Reading the interface of a minibinder for Vav-3

The starting design is a 70-residue minibinder that rests its third helix against Vav-3, with its first helix touching the target alongside. All structures and changes in binding described here come from computation, and none has been measured.

Target sequence: GSSGSSGMEPWKQCAQWLIHCKVLPTNHRVTWDSAQVFDLAQTLRDGVLLCQLLNNLRAHSINLKEINLRPQMSQFLCLKNIRTFLTACCETFGMRKSELFEAFDLFDVRDFGKVIETLSRLSRTPIALATGIRPFPSGPSSG

Starting binder sequence: QSEIERLFEEYFDEFMSEYYYNGLSKEELFRLFLKKVGIKEVTPEVRRIFERHFRYYERRYRRIARQFGQ

The predicted pose of the binder on its target:
């Protein structure tokens, strides 16, 4: 049995939160019955949507002139976007470094659970809560 | 060849995200990708590049499956 609202799996709840934040369209492929968690990881991999997320939560959190909106030609540019997101999580949203994933946790999928946990904690920051968008839980992992 | 490597870097990941689960063999995926990006000559170098990118994609898929798939 589940102990949560709809979308028991944390990655599905993360995807719904991203939709509510206007980062993903309502019929994005990560919401399809056939979707797997790898689809979400691939969707976020180049860092562009993560940077846009911060601007959706608070305008001007990320200087869009400093990110590459089409980085698929360069691992360097994707990592730069991801690291720009992570820096702003600390500097603008008040998160601590211990709450953040590292860029290769996303880019190489070394720990995607940490990526989801970071986004869950972001959803509960004062700035994010001020938008009125309901945060999503990342259940504690044990055992 | 830098142009072939660039085509793989630019398009291979998205291609695999769309077709990997469609029941195609590895060789069918290889040939389909080449057709879609317009690579007409199947050389040993093209095949080596494909093998490298295919392994990297599969490593990431298996990695996340272990994290979530039980």
């Amino acid at each position: 049995g589940s102990s949560g609202s709809s979308g028991m799996e944390p990655w599905k709840q993360c995807a719904q939160w991203l939709i509510h934040c206007k980062v993903l369209p309502t019929n994005h492929r990560v919401t399809w019955d056939s979707a797997q968690v790898f689809d979400l990881a691939q969707t976020l991999r180049d860092g562009v949507l993560l940077c846009q997320l911060l601007n959706n939560l608070r305008a001007h959190s990320i200087n869009l002139k400093e990110i590459n909106l089409r980085p698929q030609m360069s691992q360097f540019l994707c990592l730069k976007n991801i690291r720009t997101f992570l820096t702003a999580c600390c500097e603008t949203f008040g998160m601590r470094k211990s709450e953040l994933f590292e860029a290769f946790d996303l880019f190489d999928v070394r720990d995607f659970g940490k990526v989801i946990e970071t986004l869950s904690r972001l959803s509960r920051t004062p700035i994010a809560l001020a938008t009125g968008i309901r945060p999503f839980p990342s259940g504690p992992s044990s055992g | 060849q830098s142009e072939i490597e660039r085509l793989f870097e630019e398009y291979f990941d998205e291609f695999m995200s769309e077709y990997y689960y469609n029941g195609l063999s590895k060789e069918e995926l290889f040939r389909l990708f080449l057709k879609k990006v317009g690579i007409k000559e199947v050389t040993p170098e093209v095949r080596r590049i494909f093998e490298r990118h295919f392994r990297y994609y599969e490593r990431r898929y298996r990695r996340i499956a272990r994290q979530f798939g039980q």

From the binder's first helix, Asp13 and Ser17 hydrogen bond to target Gln42, and Asp13 forms a salt bridge with target Arg45. Along the third helix, binder Tyr56, Arg60, Tyr61, Arg63 and Gln67 supply further hydrogen bonds. That helix also covers a nonpolar patch formed by target Val37, Phe38, Val109 and Phe112. Each trial edits the best design so far and is compared with it.

Q: Trial 1 is Y21K+I64A. Binder Tyr21, in a loop, grazes target Gln36 and Phe38, while binder Ile64, in the third helix, lies against target Val37, Phe38, Val109 and Phe112. True or false: this variant is predicted to outperform the starting design in binding.

A: True, and both edits carry forward. Binder Lys21 forms a salt bridge with target Asp39, Ala64 touches only target Phe38, and binder Phe68 trades target Ile116 for Trp11. The charge pair may help, or the smaller side chain may let the helix settle better, but the trial cannot separate them.

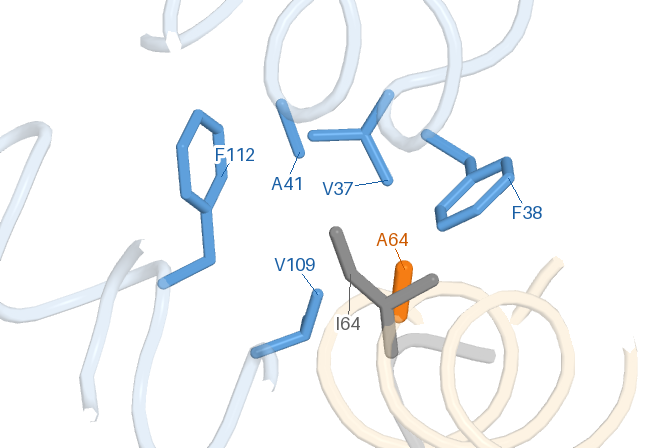
I64A, with the old side chain in gray, the new one in orange, and target Val37, Phe38, Val109 and Phe112 in blue. The close-ups each come from a single predicted structure, whose polar contacts are dashed; the discussion ignores those that don't recur across predictions.

Q: Trial 2, A64S, adds a hydroxyl where binder Ala64 meets target Phe38. Does it hurt or help predicted binding?

A: It hurts greatly. Binder Ser64 still touches target Phe38 and hydrogen bonds to its backbone, but binder Asp13 and Tyr56 lose their polar links to target Arg45. A hydroxyl may be costly to bury in this nonpolar patch, and satisfying it may shift the binder.

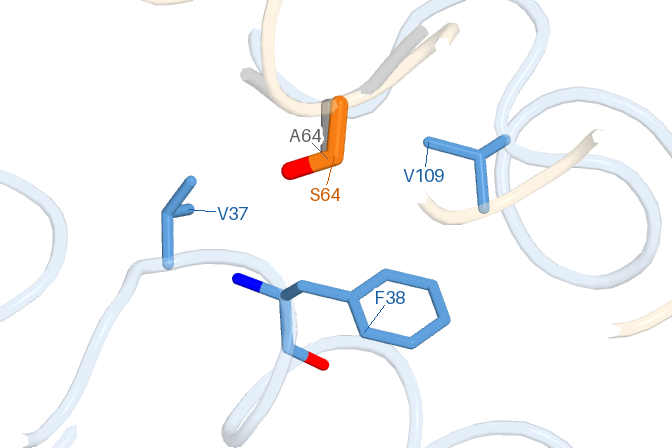
A64S beside target Val37, Phe38 and Val109.

Q: Trial 3, Y57F, removes the hydroxyl from binder Tyr57, which leans on target Phe38 from the third helix. Going by predicted binding, would you regret ordering it?

A: No, predicted binding improves, and Y57F joins the best design so far. Binder Phe57 keeps the contact with target Phe38. The contacts do not explain the gain, though a purely nonpolar ring may suit this aromatic neighbor better.

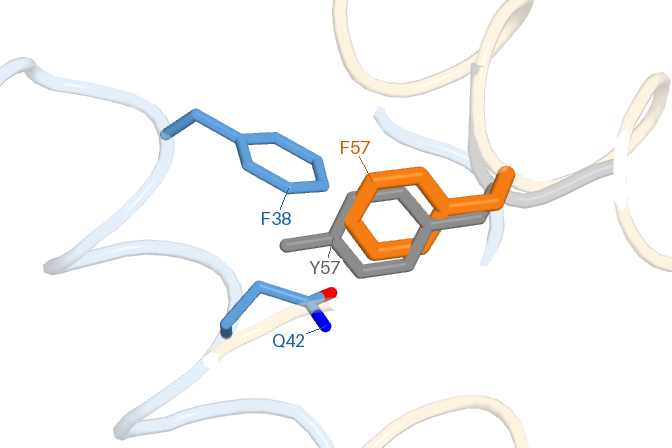
Y57F with target Phe38 and Gln42.

Q: Trial 4 is E10M+E27R. Binder Glu10, in the first helix, rests on target Gln72, and binder Glu27, in the second, has no lasting target contact. True or false: the variant is expected to bind better than the best design so far.

A: False, the two roughly tie, and neither edit is kept. Binder Met10 only brushes target Gln72, and binder Arg27 stays out of the interface. Neither glutamate's charge seems important here.

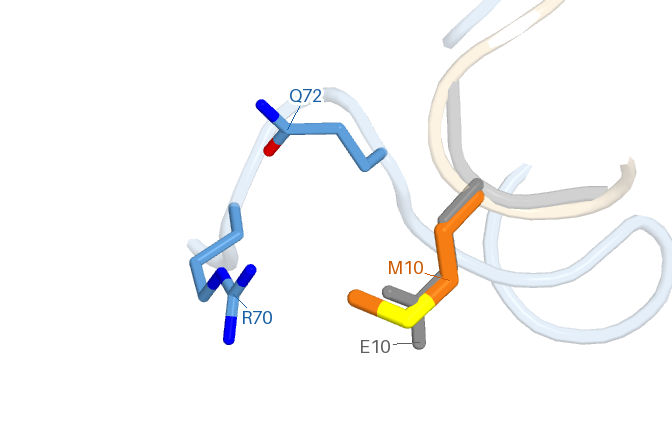
E10M near target Arg70 and Gln72.

Q: Trial 5 makes E10M alone, again replacing the glutamate against target Gln72. Does it hurt or help modelled binding?

A: Neither, so the binder keeps Glu10. The methionine makes glancing contact with target Gln72 and Met73, probably burying too little surface to matter.

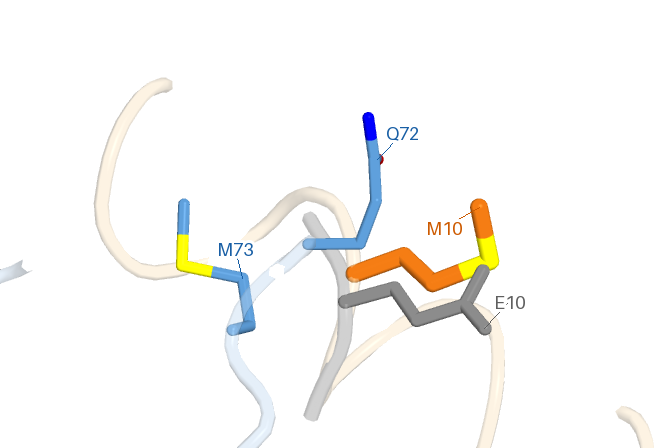
E10M near target Gln72 and Met73.

Q: Trial 6 is Y56R+F68E, both in the third helix. Binder Tyr56 hydrogen bonds to target Arg45 and Asp108, and binder Phe68 nestles against target Trp11, Val37, Phe112 and Gly113. Is this an order you would regret?

A: Probably; predicted binding gets far worse. The variant cannot be placed reliably on the target, so its contacts are unknown. A carboxylate in a nonpolar patch and a positive charge near target Arg45 are both plausible causes.

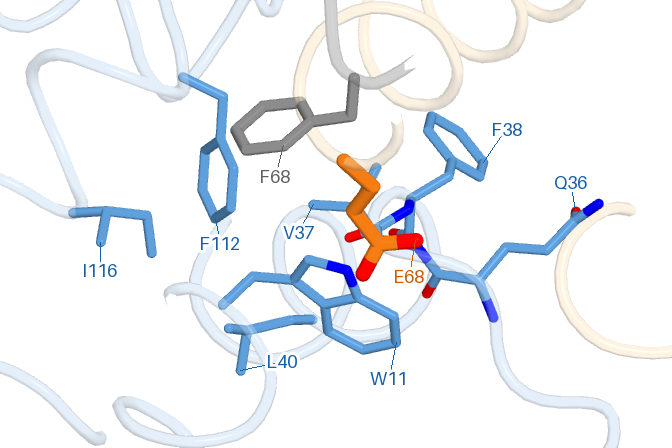
F68E, laid onto the earlier design's pose, with target Trp11, Val37, Phe38, Phe112 and Ile116.

Q: Trial 7 is R60H. Binder Arg60 lies against target Phe38, Arg45, Asp108 and Val109 and hydrogen bonds to target Gln42, with its charge close to the like charge of Arg45. True or false: the variant should outperform the best design so far in computed binding.

A: False, it falls far short. Binder His60 still touches target Phe38, Asp108 and Val109 but loses Gln42 and Arg45. The salt bridges of binder Asp13 and Lys21 also go, as does the hydrogen bond from binder Tyr56 to target Asp108. New contacts from binder Glu9 and Ser17 do not compensate. Arginine's reach appears to organize the interface despite the nearby positive charge.

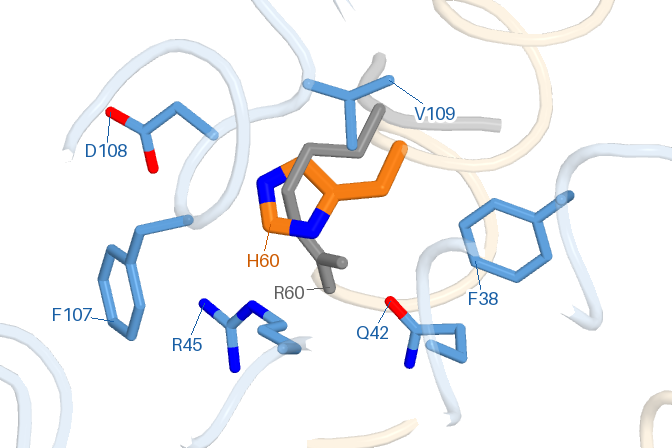
R60H among target Phe38, Gln42, Arg45, Asp108 and Val109.

Q: Trial 8, E51Q, neutralizes binder Glu51, a third-helix residue with no regular partner on the target. Does it hurt or help predicted binding?

A: Neither, and it is set aside. Binder Gln51 finds no partner either, which probably explains the tie.

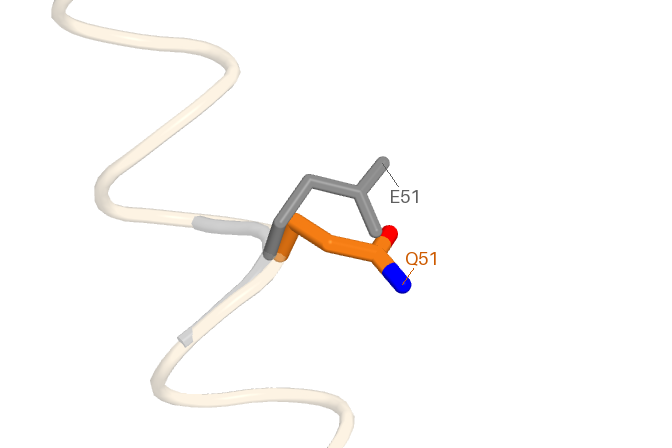
E51Q, with no target residue close enough to draw.

Q: Trial 9 is K21T+Y56N. Binder Lys21 pairs with target Asp39, and binder Tyr56 bonds to target Arg45 and Asp108. Would you regret ordering this variant?

A: Probably; expected binding drops sharply. Binder Thr21 merely skims target Gln36, and binder Asn56 has no persistent contact. Both side chains seem too short to reach the old partners, and threonine also lacks the charge, but each edit's share of the loss is unknown.

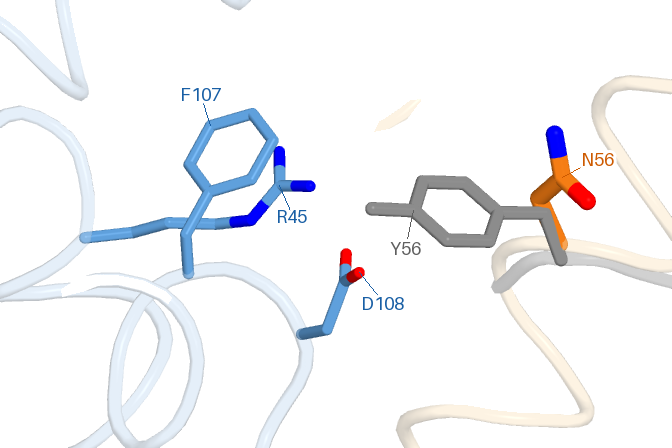
Y56N with target Arg45, Phe107 and Asp108.

Q: Trial 10, F54Y, adds a hydroxyl to binder Phe54, which sits in the third helix without consistently touching the target. True or false: it is predicted to bind better than the best design so far.

A: False, they come out about level, and the edit is dropped. Binder Tyr54 remains off the interface. Binder Lys21 gains a hydrogen bond to the backbone of target Ser34, apparently to little effect.

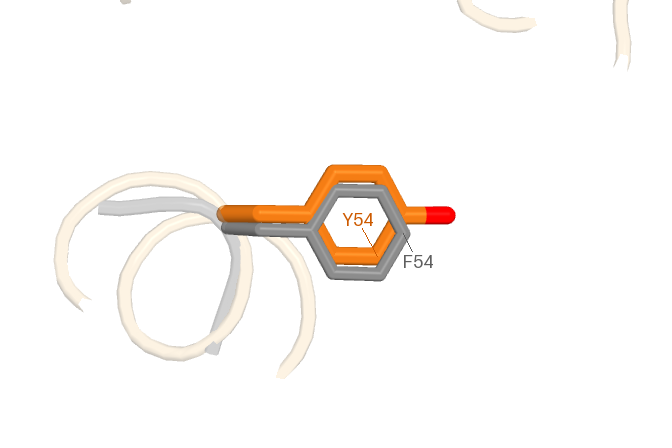
F54Y, with no target residue within drawing range.

Q: Trial 11 is A64M+F68L. Binder Ala64 touches target Phe38, and binder Phe68 covers target Trp11, Val37, Phe112 and Gly113. Does the pair hurt or help computed binding?

A: It hurts badly, and no dependable bound arrangement emerges. Both replacements are nonpolar, which suggests that shape matters too. Methionine may crowd the patch, or leucine may cover it less well than a ring.

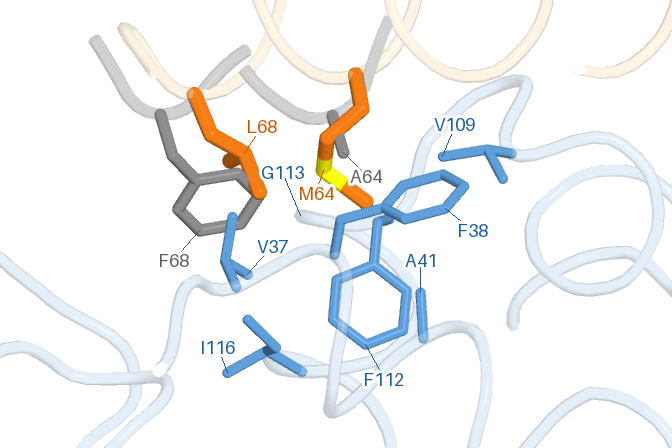
A64M+F68L with target Val37, Phe38, Val109, Phe112 and Gly113.

Q: Trial 12, E58M, replaces binder Glu58, another third-helix residue lacking a stable target contact. Would ordering it be cause for regret?

A: Not really; predicted binding is about unchanged, and the edit is not kept. Binder Met58 does not engage the target either. Binder Tyr20 picks up target Phe38 and Asp39, and binder Lys21 reaches the backbone of target Ser34, so added contacts need not mean a better design.

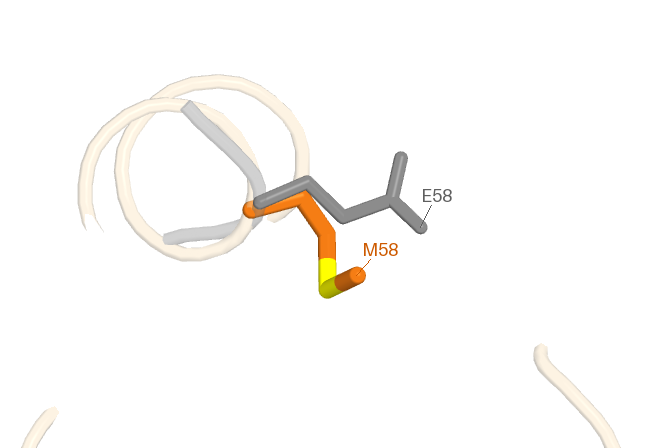
E58M, with no target residue near enough to appear.

Q: Trial 13 is S17L+A64G. Binder Ser17 hydrogen bonds to target Gln42, and binder Ala64 sits against target Phe38. True or false: this variant beats the best design so far in modelled binding.

A: False, it does far worse, and its position on the target is uncertain. Leucine adds bulk and cannot make serine's hydrogen bond, while glycine removes a packing methyl group and tends to loosen helices. Either or both could be responsible.

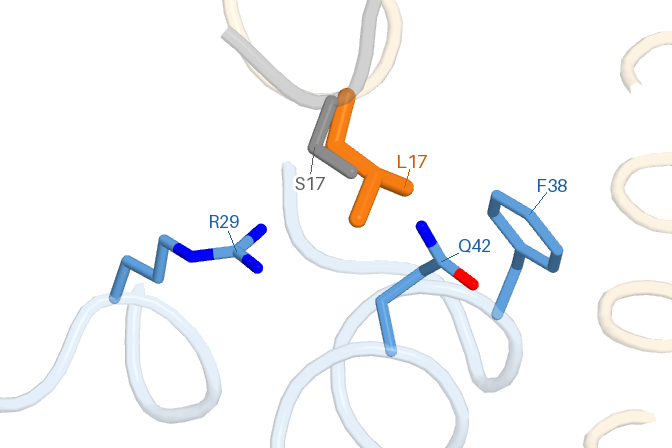
S17L, laid onto the earlier design's pose, with target Arg29, Phe38 and Gln42.

Q: Trial 14, Y56F, removes the hydroxyl from binder Tyr56, the hydrogen-bond partner of target Arg45 and Asp108. Does it hurt or help predicted binding?

A: It hurts. Binder Phe56 loses those bonds and lies against target Met73 and Phe107, while binder Arg59 and Arg63 gain salt bridges to target Asp108. The hydroxyl seems worth more than these replacements. The same substitution helps at binder position 57, where tyrosine makes no hydrogen bond to the target.

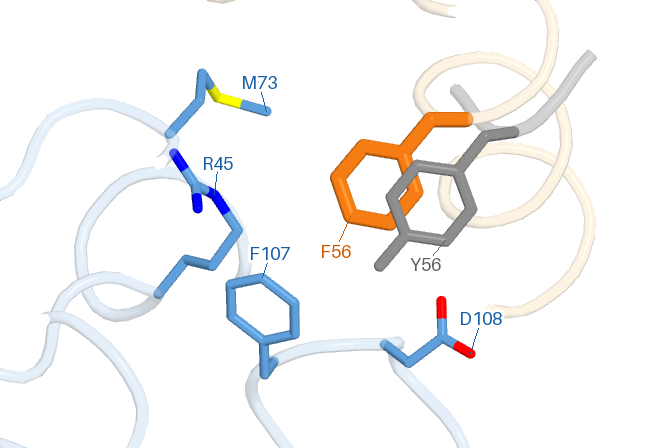
Y56F with target Arg45, Met73, Phe107 and Asp108.

Q: Trial 15 is R63H. Binder Arg63 hydrogen bonds to the backbone of target Asp108 and rests on target Val109, near the like charge of target Arg110. Would you regret this order?

A: Probably; computed binding is much worse. Binder His63 hardly reaches target Val109, the backbone bond is gone, and binder Arg60 no longer packs against target Arg45. Arginine's length and hydrogen bonding likely outweigh any repulsion.

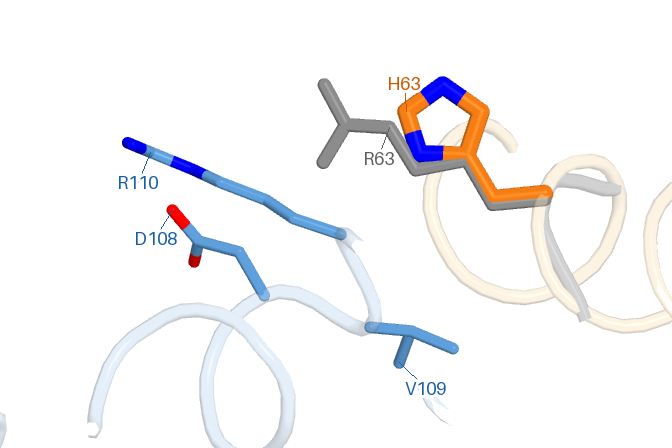
R63H beside target Asp108, Val109 and Arg110.

Q: Trial 16 is E10Q+Y56R. Binder Glu10 touches target Gln72, and binder Tyr56 links target Arg45 and Asp108. True or false: the variant is expected to outperform the best design so far in binding.

A: False, it underperforms. Binder Gln10 adds a hydrogen bond to target Gln72, but binder Arg56 holds no lasting contact. Losing the tyrosine is the likelier cause, given trial 14. The drop is smaller than with Y56R+F68E, hinting that F68E does harm of its own.

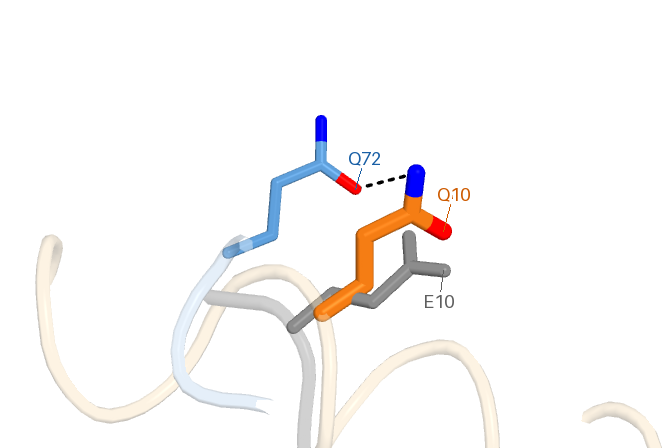
E10Q next to target Gln72.

Q: Trial 17 is E9V+R60F. Binder Glu9, in the first helix, lightly touches target Gln72 and Met73. Binder Arg60 bonds to target Gln42 amid Phe38, Arg45, Asp108 and Val109. Does the pair hurt or help predicted binding?

A: It hurts severely, leaving no trustworthy bound structure to inspect. Trial 7 makes R60F the main suspect, since a rigid ring cannot replace arginine's hydrogen bond, but E9V is not tested alone.

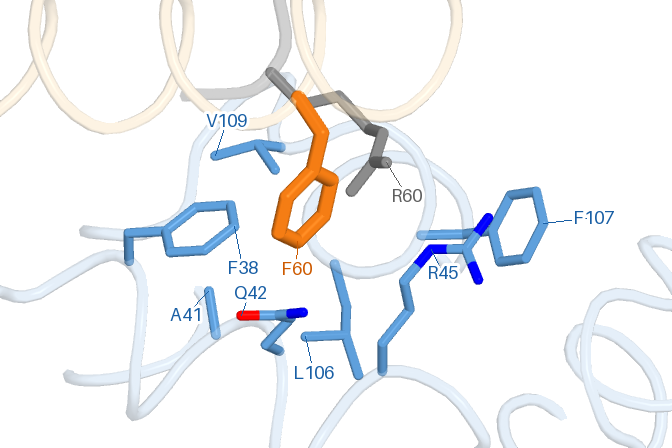
R60F among target Phe38, Gln42, Arg45, Phe107 and Val109.

The best design overall is the one from trial 3, carrying Y21K+Y57F+I64A. It is predicted to bind far better than the starting design, and its interface is modelled with confidence.

Final binder sequence: QSEIERLFEEYFDEFMSEYYKNGLSKEELFRLFLKKVGIKEVTPEVRRIFERHFRYFERRYRRAARQFGQ

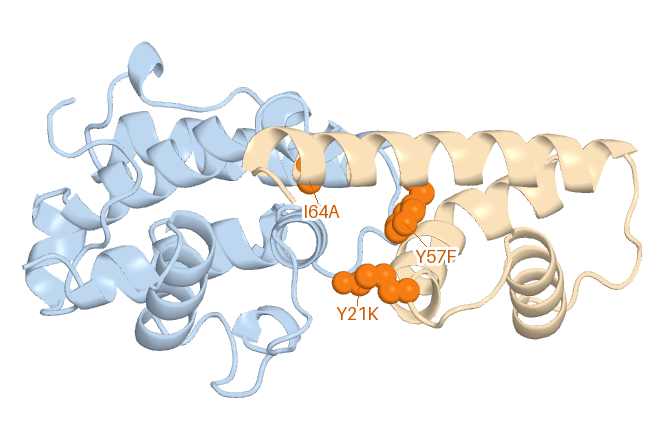
The whole final complex, with the target in pale blue, the binder in pale orange and the side chains changed by Y21K+Y57F+I64A as orange spheres.

The predictions favor a binder that covers the target's nonpolar patch with well-fitted side chains. Binder Phe57 and Tyr61 lie against target Phe38, and binder Phe68 against target Trp11, Val37 and Phe112. At binder position 64, small, nonpolar alanine fares best, although only serine is compared with it in isolation, and Phe68 is likewise changed only in paired edits.

Around that patch, the predictions favor polar groups with enough reach: binder Tyr56 for target Arg45 and Asp108, binder Arg60 for target Gln42, binder Arg63 for the backbone of target Asp108, and probably binder Lys21 for target Asp39. Binder Asp13, Ser17 and Gln67 add further polar contacts, though none is tested alone. The edits tried at binder positions 27, 51, 54 and 58 make little difference, as does methionine at 10. The changes to avoid, by these predictions, are shortening the arginines at 60 and 63, removing the hydroxyl at 56, adding one at 64 and, less certainly, giving up the ring at 68.